The target is a thermonuclease family protein from Myxosarcina sp. GI1, possibly a single domain of it, with the sequence: MILFDFGKTKRNILSQSMKAKAKLFLFYLRYRKPLILISGAIALISTSSYFWLEYKSRSIKYNPWQVVEVKSGDRFTVVRDNETQTVQLCGITAAGEEARDYLRSLVNKSDGTVQLKKRKETYEAWMLLKPDFESQIHLNTWMVEKGMARHDEQNSSHCLSNEALGWAEAVAKEDKLGIWK

The starting design is a 68-residue minibinder: MTEEQKKRKEALLELINILFGMLFELRKSGNYEAAKEVRKIIDILFWEAFVNDDDDDDDDDAEEEEKQ

The site is largely helical. The binder's first helix lays F20, L23 and F24 against a nonpolar patch around target A164, W167 and V171, bordered by acidic residues. Its second helix reaches target H138 and E145 with R39 and sets aromatic side chains near target W126, ahead of an acidic tail. All structures and binding changes described here are computed, and none has been measured.

The first mutant combines E14→M, V51→T and D59→N, and its predicted effect on binding is unfavorable. None of these positions holds a steady contact before or after. The binder shifts and its D57 gains a salt bridge to target R119, which leaves the loss unexplained.

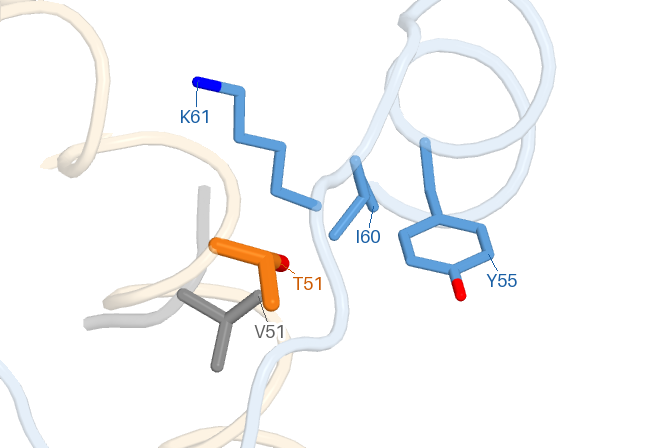
V51→T, with the old side chain in gray, the new one in orange, and target Y55, I60 and K61 in blue. Here and below, any dashes link polar atoms that lie close in one sampled model; the text counts only contacts that most of the models share.

With A34→S, V51→F and D56→M, predicted binding remains comparable. The larger ring at binder position 51 reaches target K61, while position 56 gives up a faint contact with target K117 and position 34 stays clear. Binder D59 also finds the backbone of target K120, without net benefit.

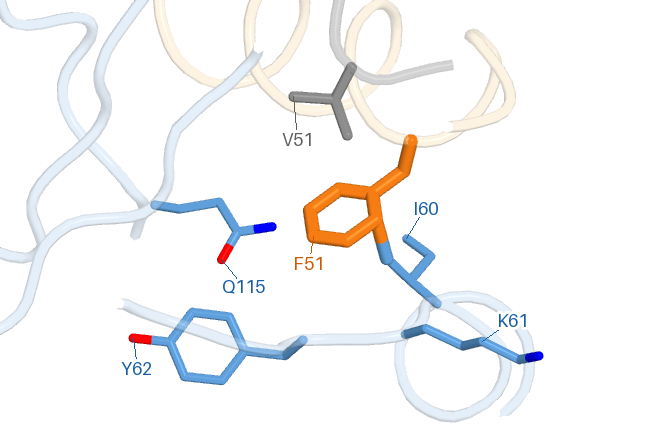
V51→F near target I60, K61, Y62 and Q115, with the old binder laid onto the new pose.

The mutant carrying K9→V, N17→E and D56→W is predicted to be neither stronger nor weaker. Valine removes a positive charge from beside target R119, but glutamate replaces a hydrogen bond to target E163 with a like-charge pairing, while packing on target W167. Relief and penalty may cancel. The tryptophan only grazes target K117, as the aspartate did.

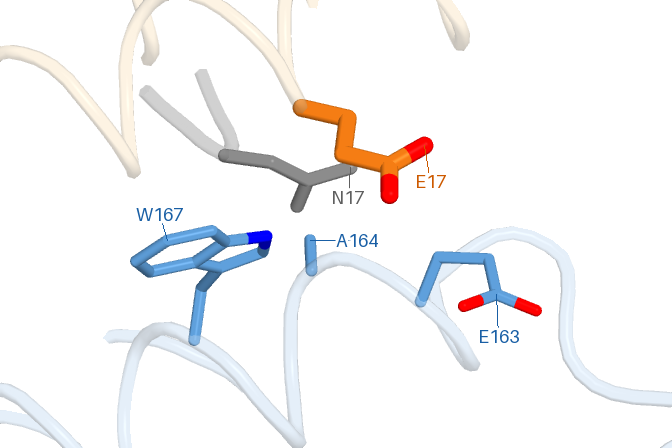
N17→E beside target E163, A164 and W167.

In this model, R39→H with I41→M appears to leave the binder far worse at binding, and no reliable pose emerges. Binder R39 had hydrogen-bonded to target T141 and the H138 backbone, rested against W142 and formed a salt bridge with E145. Histidine is shorter and mostly uncharged, so it probably cannot sustain that network. Binder I41 had no steady contact, making R39 the likelier cause, though the edits are not separated.

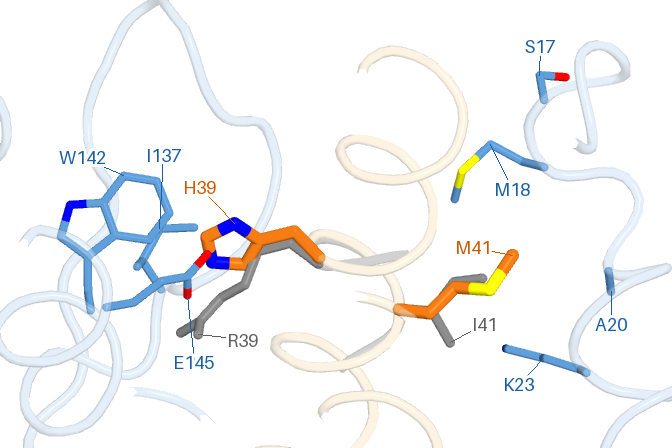
R39→H and I41→M laid onto the earlier design's pose, with target residues including I137, W142 and E145.

The computed effect of F20→W with D43→N is essentially neutral. Tryptophan keeps the phenylalanine's contacts with target T141, A164, W167 and A168 and extends to E145. Asparagine stays against target I137 but drops the hydrogen bond to the H138 backbone, and binder R39 loses its hydrogen bonds too. Added packing may offset the lost polar contacts.

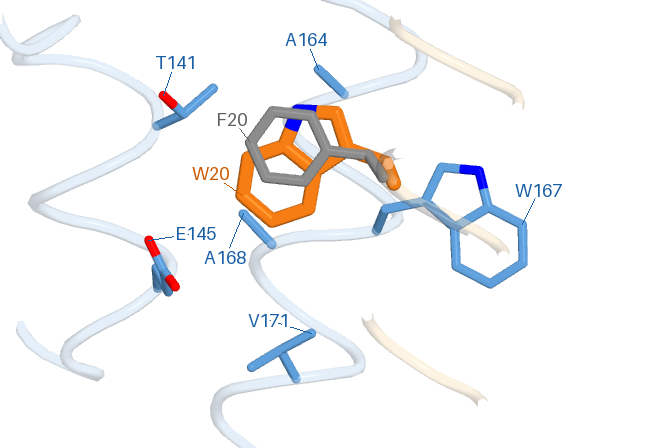
F20→W among target T141, E145, A164, W167, A168 and V171, with the old binder laid onto the new pose.

After N52→E and D59→Y, modelled binding is about the same. The pose moves, but neither position engages the target steadily with either side chain, so the extra charge and the new ring find no lasting partner.

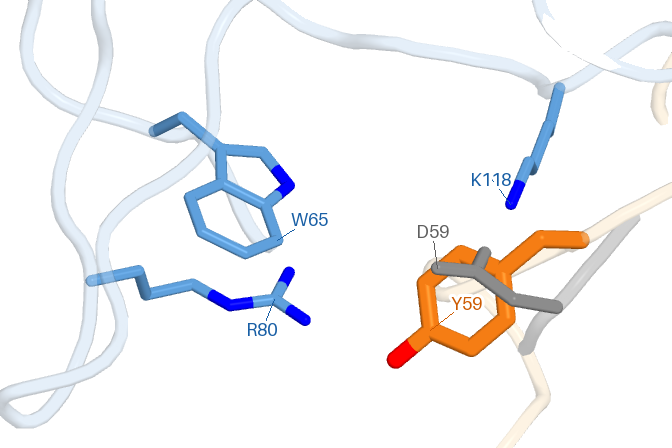
D59→Y with target W65, R80 and K118, the old binder laid onto the new pose.

The mutant with R27→K and E37→R is expected to be a weaker binder than the best design so far. Arginine at binder position 27 both packed and paired with target D175. Lysine keeps that salt bridge, adds one to target E145 and packs on V171 instead, remaining near the positive K146. Binder position 37 makes no steady contact. Binder K40 and E48 also gain salt bridges, so the contacts offer no clear reason for the decline.

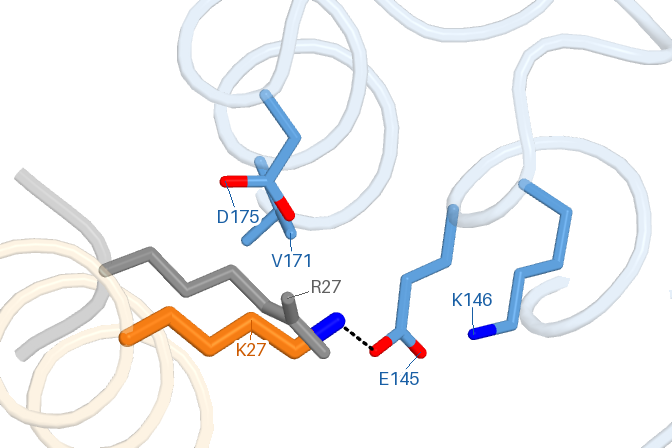
R27→K among target E145, K146, V171 and D175.

E4→I with L23→N appears to leave the modelled binder far worse at binding. Leucine had packed against target V171, whereas the smaller, polar asparagine only brushes V171 and E145. Binder position 4 is out of contact throughout. The lost packing is the plausible cause, and new contacts from binder I44 and E48 to target L53 do not compensate.

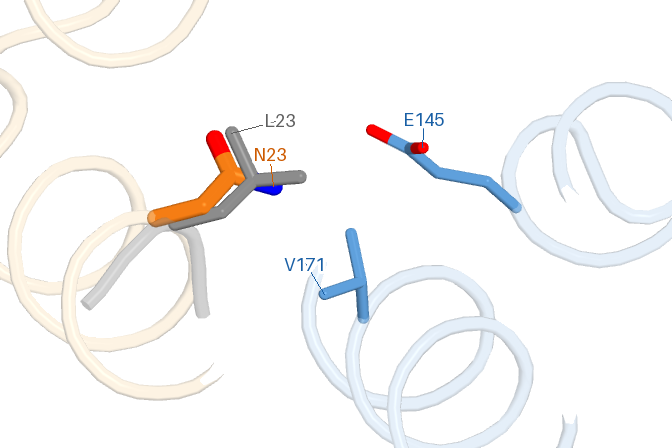
L23→N beside target E145 and V171, with the old binder laid onto the new pose.

D60→W with D61→G has no appreciable effect on predicted binding. Neither aspartate held the target steadily. The tryptophan now lies against target K117 and the glycine stays free, suggesting that a contact added in this part of the tail is worth little.

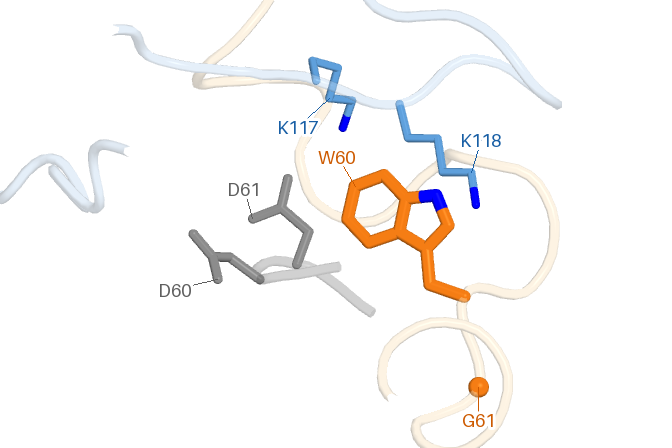
D60→W and D61→G near target K117 and K118, with the old binder laid onto the new pose.

With E14→R and E37→D, computed binding deteriorates. One edit reverses a charge and the other shortens an acidic side chain, but neither position has a steady target partner before or after. The pose shifts, and direct contacts do not explain the result.

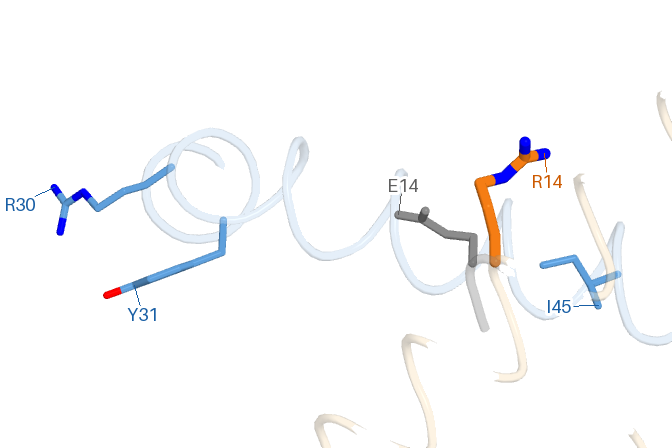
E14→R with target R30, Y31 and I45.

The mutant bearing E4→H and L13→Q is predicted to be the weaker binder. Glutamine replaces the leucine's slight contact with target L160 by a hydrogen bond to that residue's backbone, while binder position 4 remains unengaged. Such a bond may not repay the cost of drawing an amide out of water beside a nonpolar side chain.

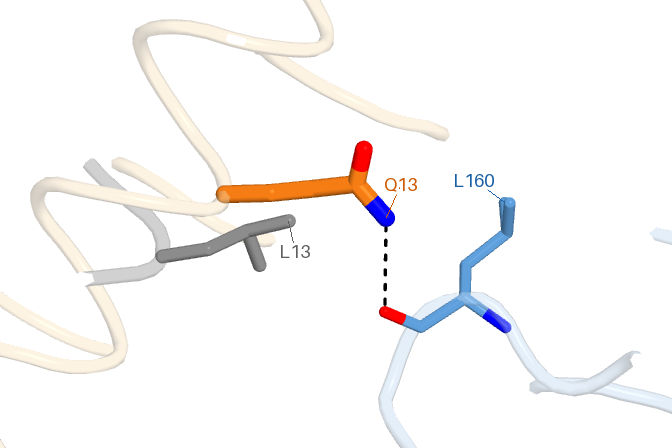
L13→Q beside target L160.

In this model, L13→Y with G21→S appears to leave the binder better at binding. Both edits turn glancing contacts into packing, tyrosine against target L160 and serine against target W167. A broad ring plausibly covers L160 better than leucine or glutamine does, and serine adds a little bulk where glycine had no side chain. Their contributions cannot be separated. Both are carried forward, and this mutant becomes the best design so far.

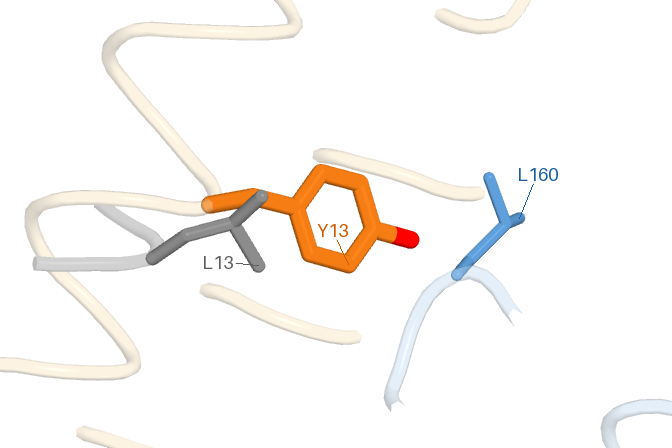
L13→Y beside target L160.

On that background, the predicted effect of D53→E, D54→K and K67→E is unfavorable. Binder D53 had a salt bridge to target K117 and a backbone hydrogen bond to K61. The longer glutamate pairs with target R119 instead, packs on K117 and L160, and moves its backbone bond to K117. Binder position 54 trades a faint contact with target K61 for one with K117, and position 67 stays free. A lysine may be poorly suited to this basic surface.

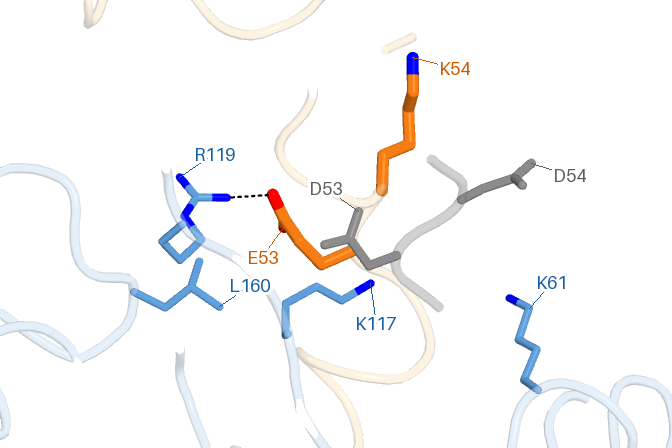
D53→E and D54→K among target K61, K117, R119 and L160.

After R27→K with E63→V, modelled binding declines. Lysine again bridges target E145 and D175, near the like-charged K146, and here packs on both V171 and D175. Binder position 63 has no steady contact. Both mutants containing R27→K fare worse, which suggests a preference for arginine's broad charged group, although the edit is never tested alone.

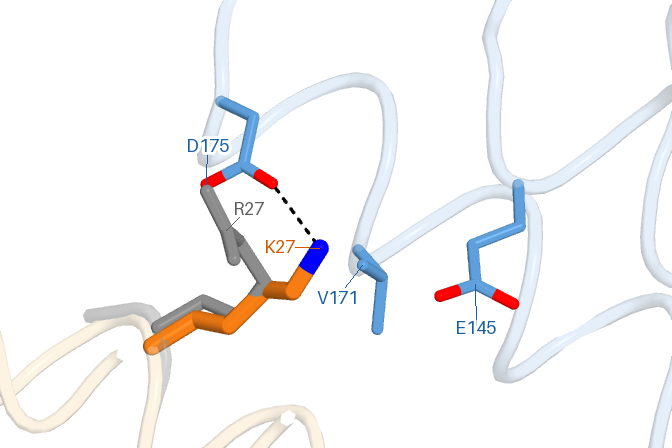
R27→K beside target E145, V171 and D175.

The mutant combining L23→H, F24→Y and N52→I is predicted to be the stronger binder. Histidine preserves the packing on target V171 that asparagine had largely lost, and adds a hydrogen bond to E145, so polarity seems acceptable here if the packing survives. Tyrosine retains the phenylalanine's contacts with target W167, A170, V171 and E174, while isoleucine lightly touches L53 and K56. As the pose shifts, binder I18 and M22 meet target P34 and Y31 respectively, and binder W47 hydrogen-bonds to target S57. No single edit can take the credit, and all three pass into the new best design so far.

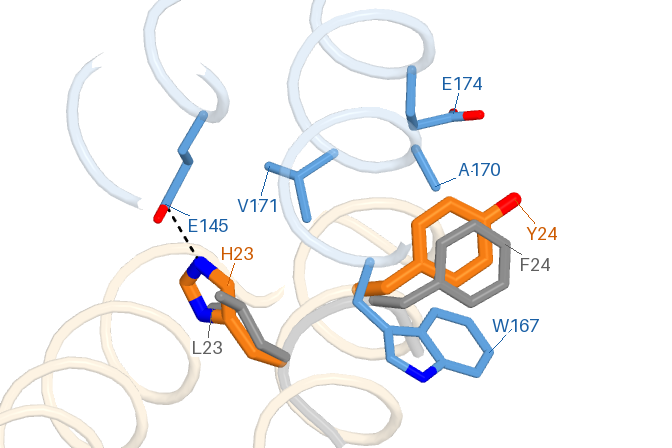
F24→Y and L23→H against target E145, W167, A170, V171 and E174, with the old binder laid onto the new pose.

M22→Y with E25→A appears to leave the modelled binder no better or worse at binding. Both original side chains packed on target Y31 and neither replacement does, while binder I18 also leaves target P34. These contacts therefore seem to contribute little.

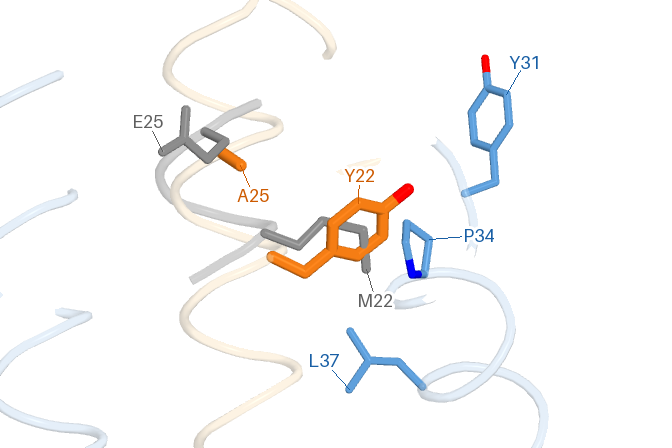
M22→Y and E25→A with target Y31, P34 and L37.

The computed effect of Y13→H, F20→S and W47→Y is strongly unfavorable. Histidine merely skims target L160 and E163. Serine keeps only target W167 of the phenylalanine's partners, leaving T141, A164 and A168. Tyrosine holds target Q115, W126 and Q136 and gains Y62, but loses I60, K61 and the hydrogen bond to S57. Binder N17 also exchanges its hydrogen bonds to target E163 and A164 for one to W167. Shrinking three aromatic side chains probably removes too much packing, though their shares are unknown.

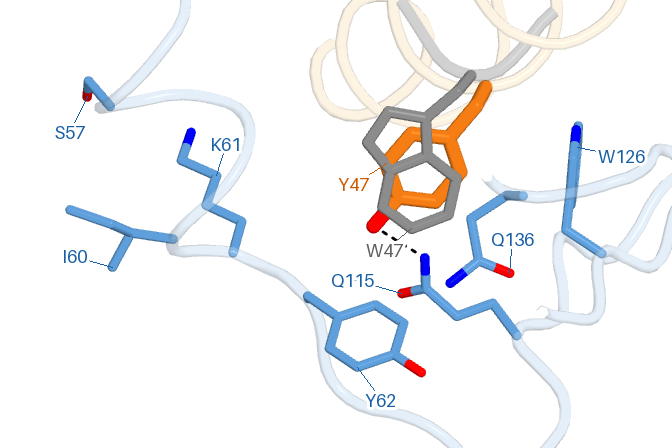
W47→Y among target S57, I60, K61, Y62, Q115, W126 and Q136.

With R8→Y and L26→M, predicted binding remains comparable. Arginine had packed on target L44 and hydrogen-bonded to S48, whereas tyrosine lies against A41 and I45. Methionine loses the leucine's contact with target F27. This face appears to tolerate different arrangements, and neither edit is kept.

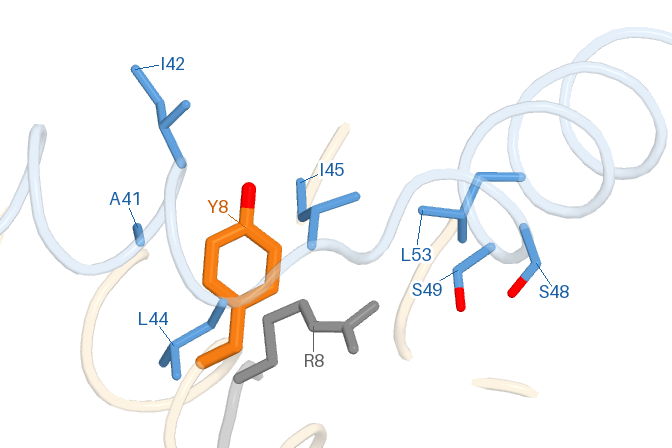
R8→Y near target A41, L44, I45 and S48.

The best design overall carries L13→Y, G21→S, L23→H, F24→Y and N52→I. It has a confidently modelled interface and is predicted to bind far better than the starting design: MTEEQKKRKEALYELINILFSMHYELRKSGNYEAAKEVRKIIDILFWEAFVIDDDDDDDDDAEEEEKQ

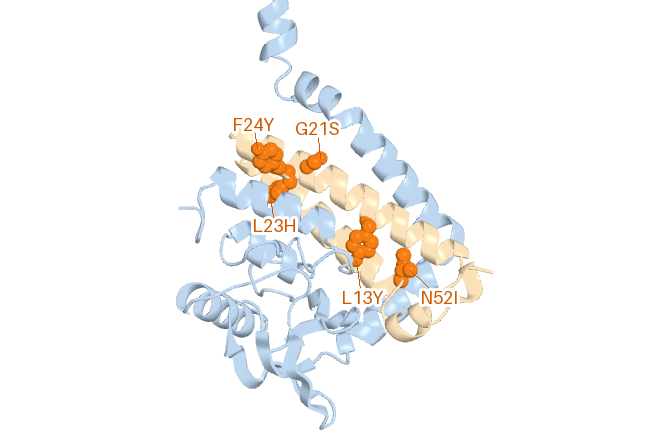
The final complex, with the target in pale blue, the binder in pale orange, and side chains that differ from the start as orange spheres.

For this target, the predictions favor a first helix that packs closely from target L160 to V171. That means a large aromatic at binder position 13, phenylalanine or tryptophan at 20, a small side chain such as serine at 21, and phenylalanine or tyrosine at 24. Position 23 should reach target V171, as leucine and histidine do, with histidine also bonding to E145. Arginine is favored at binder positions 27 and 39, facing target D175 and E145 respectively. On the second helix, binder F46, W47 and F50 supply the aromatic contacts, and the acidic loop at 53 to 55 complements target K56 and K117.

The predictions argue against shrinking the aromatic anchors, placing a short amide at 23, replacing either of those arginines, or putting a positive charge in the acidic loop. They offer little reward for extra contacts farther along the tail. Binder positions 4, 14 and 37 also warrant caution, since every mutant altering them fares worse despite their lack of steady contacts. Because all edits come in combinations, these residue-level preferences remain inferences.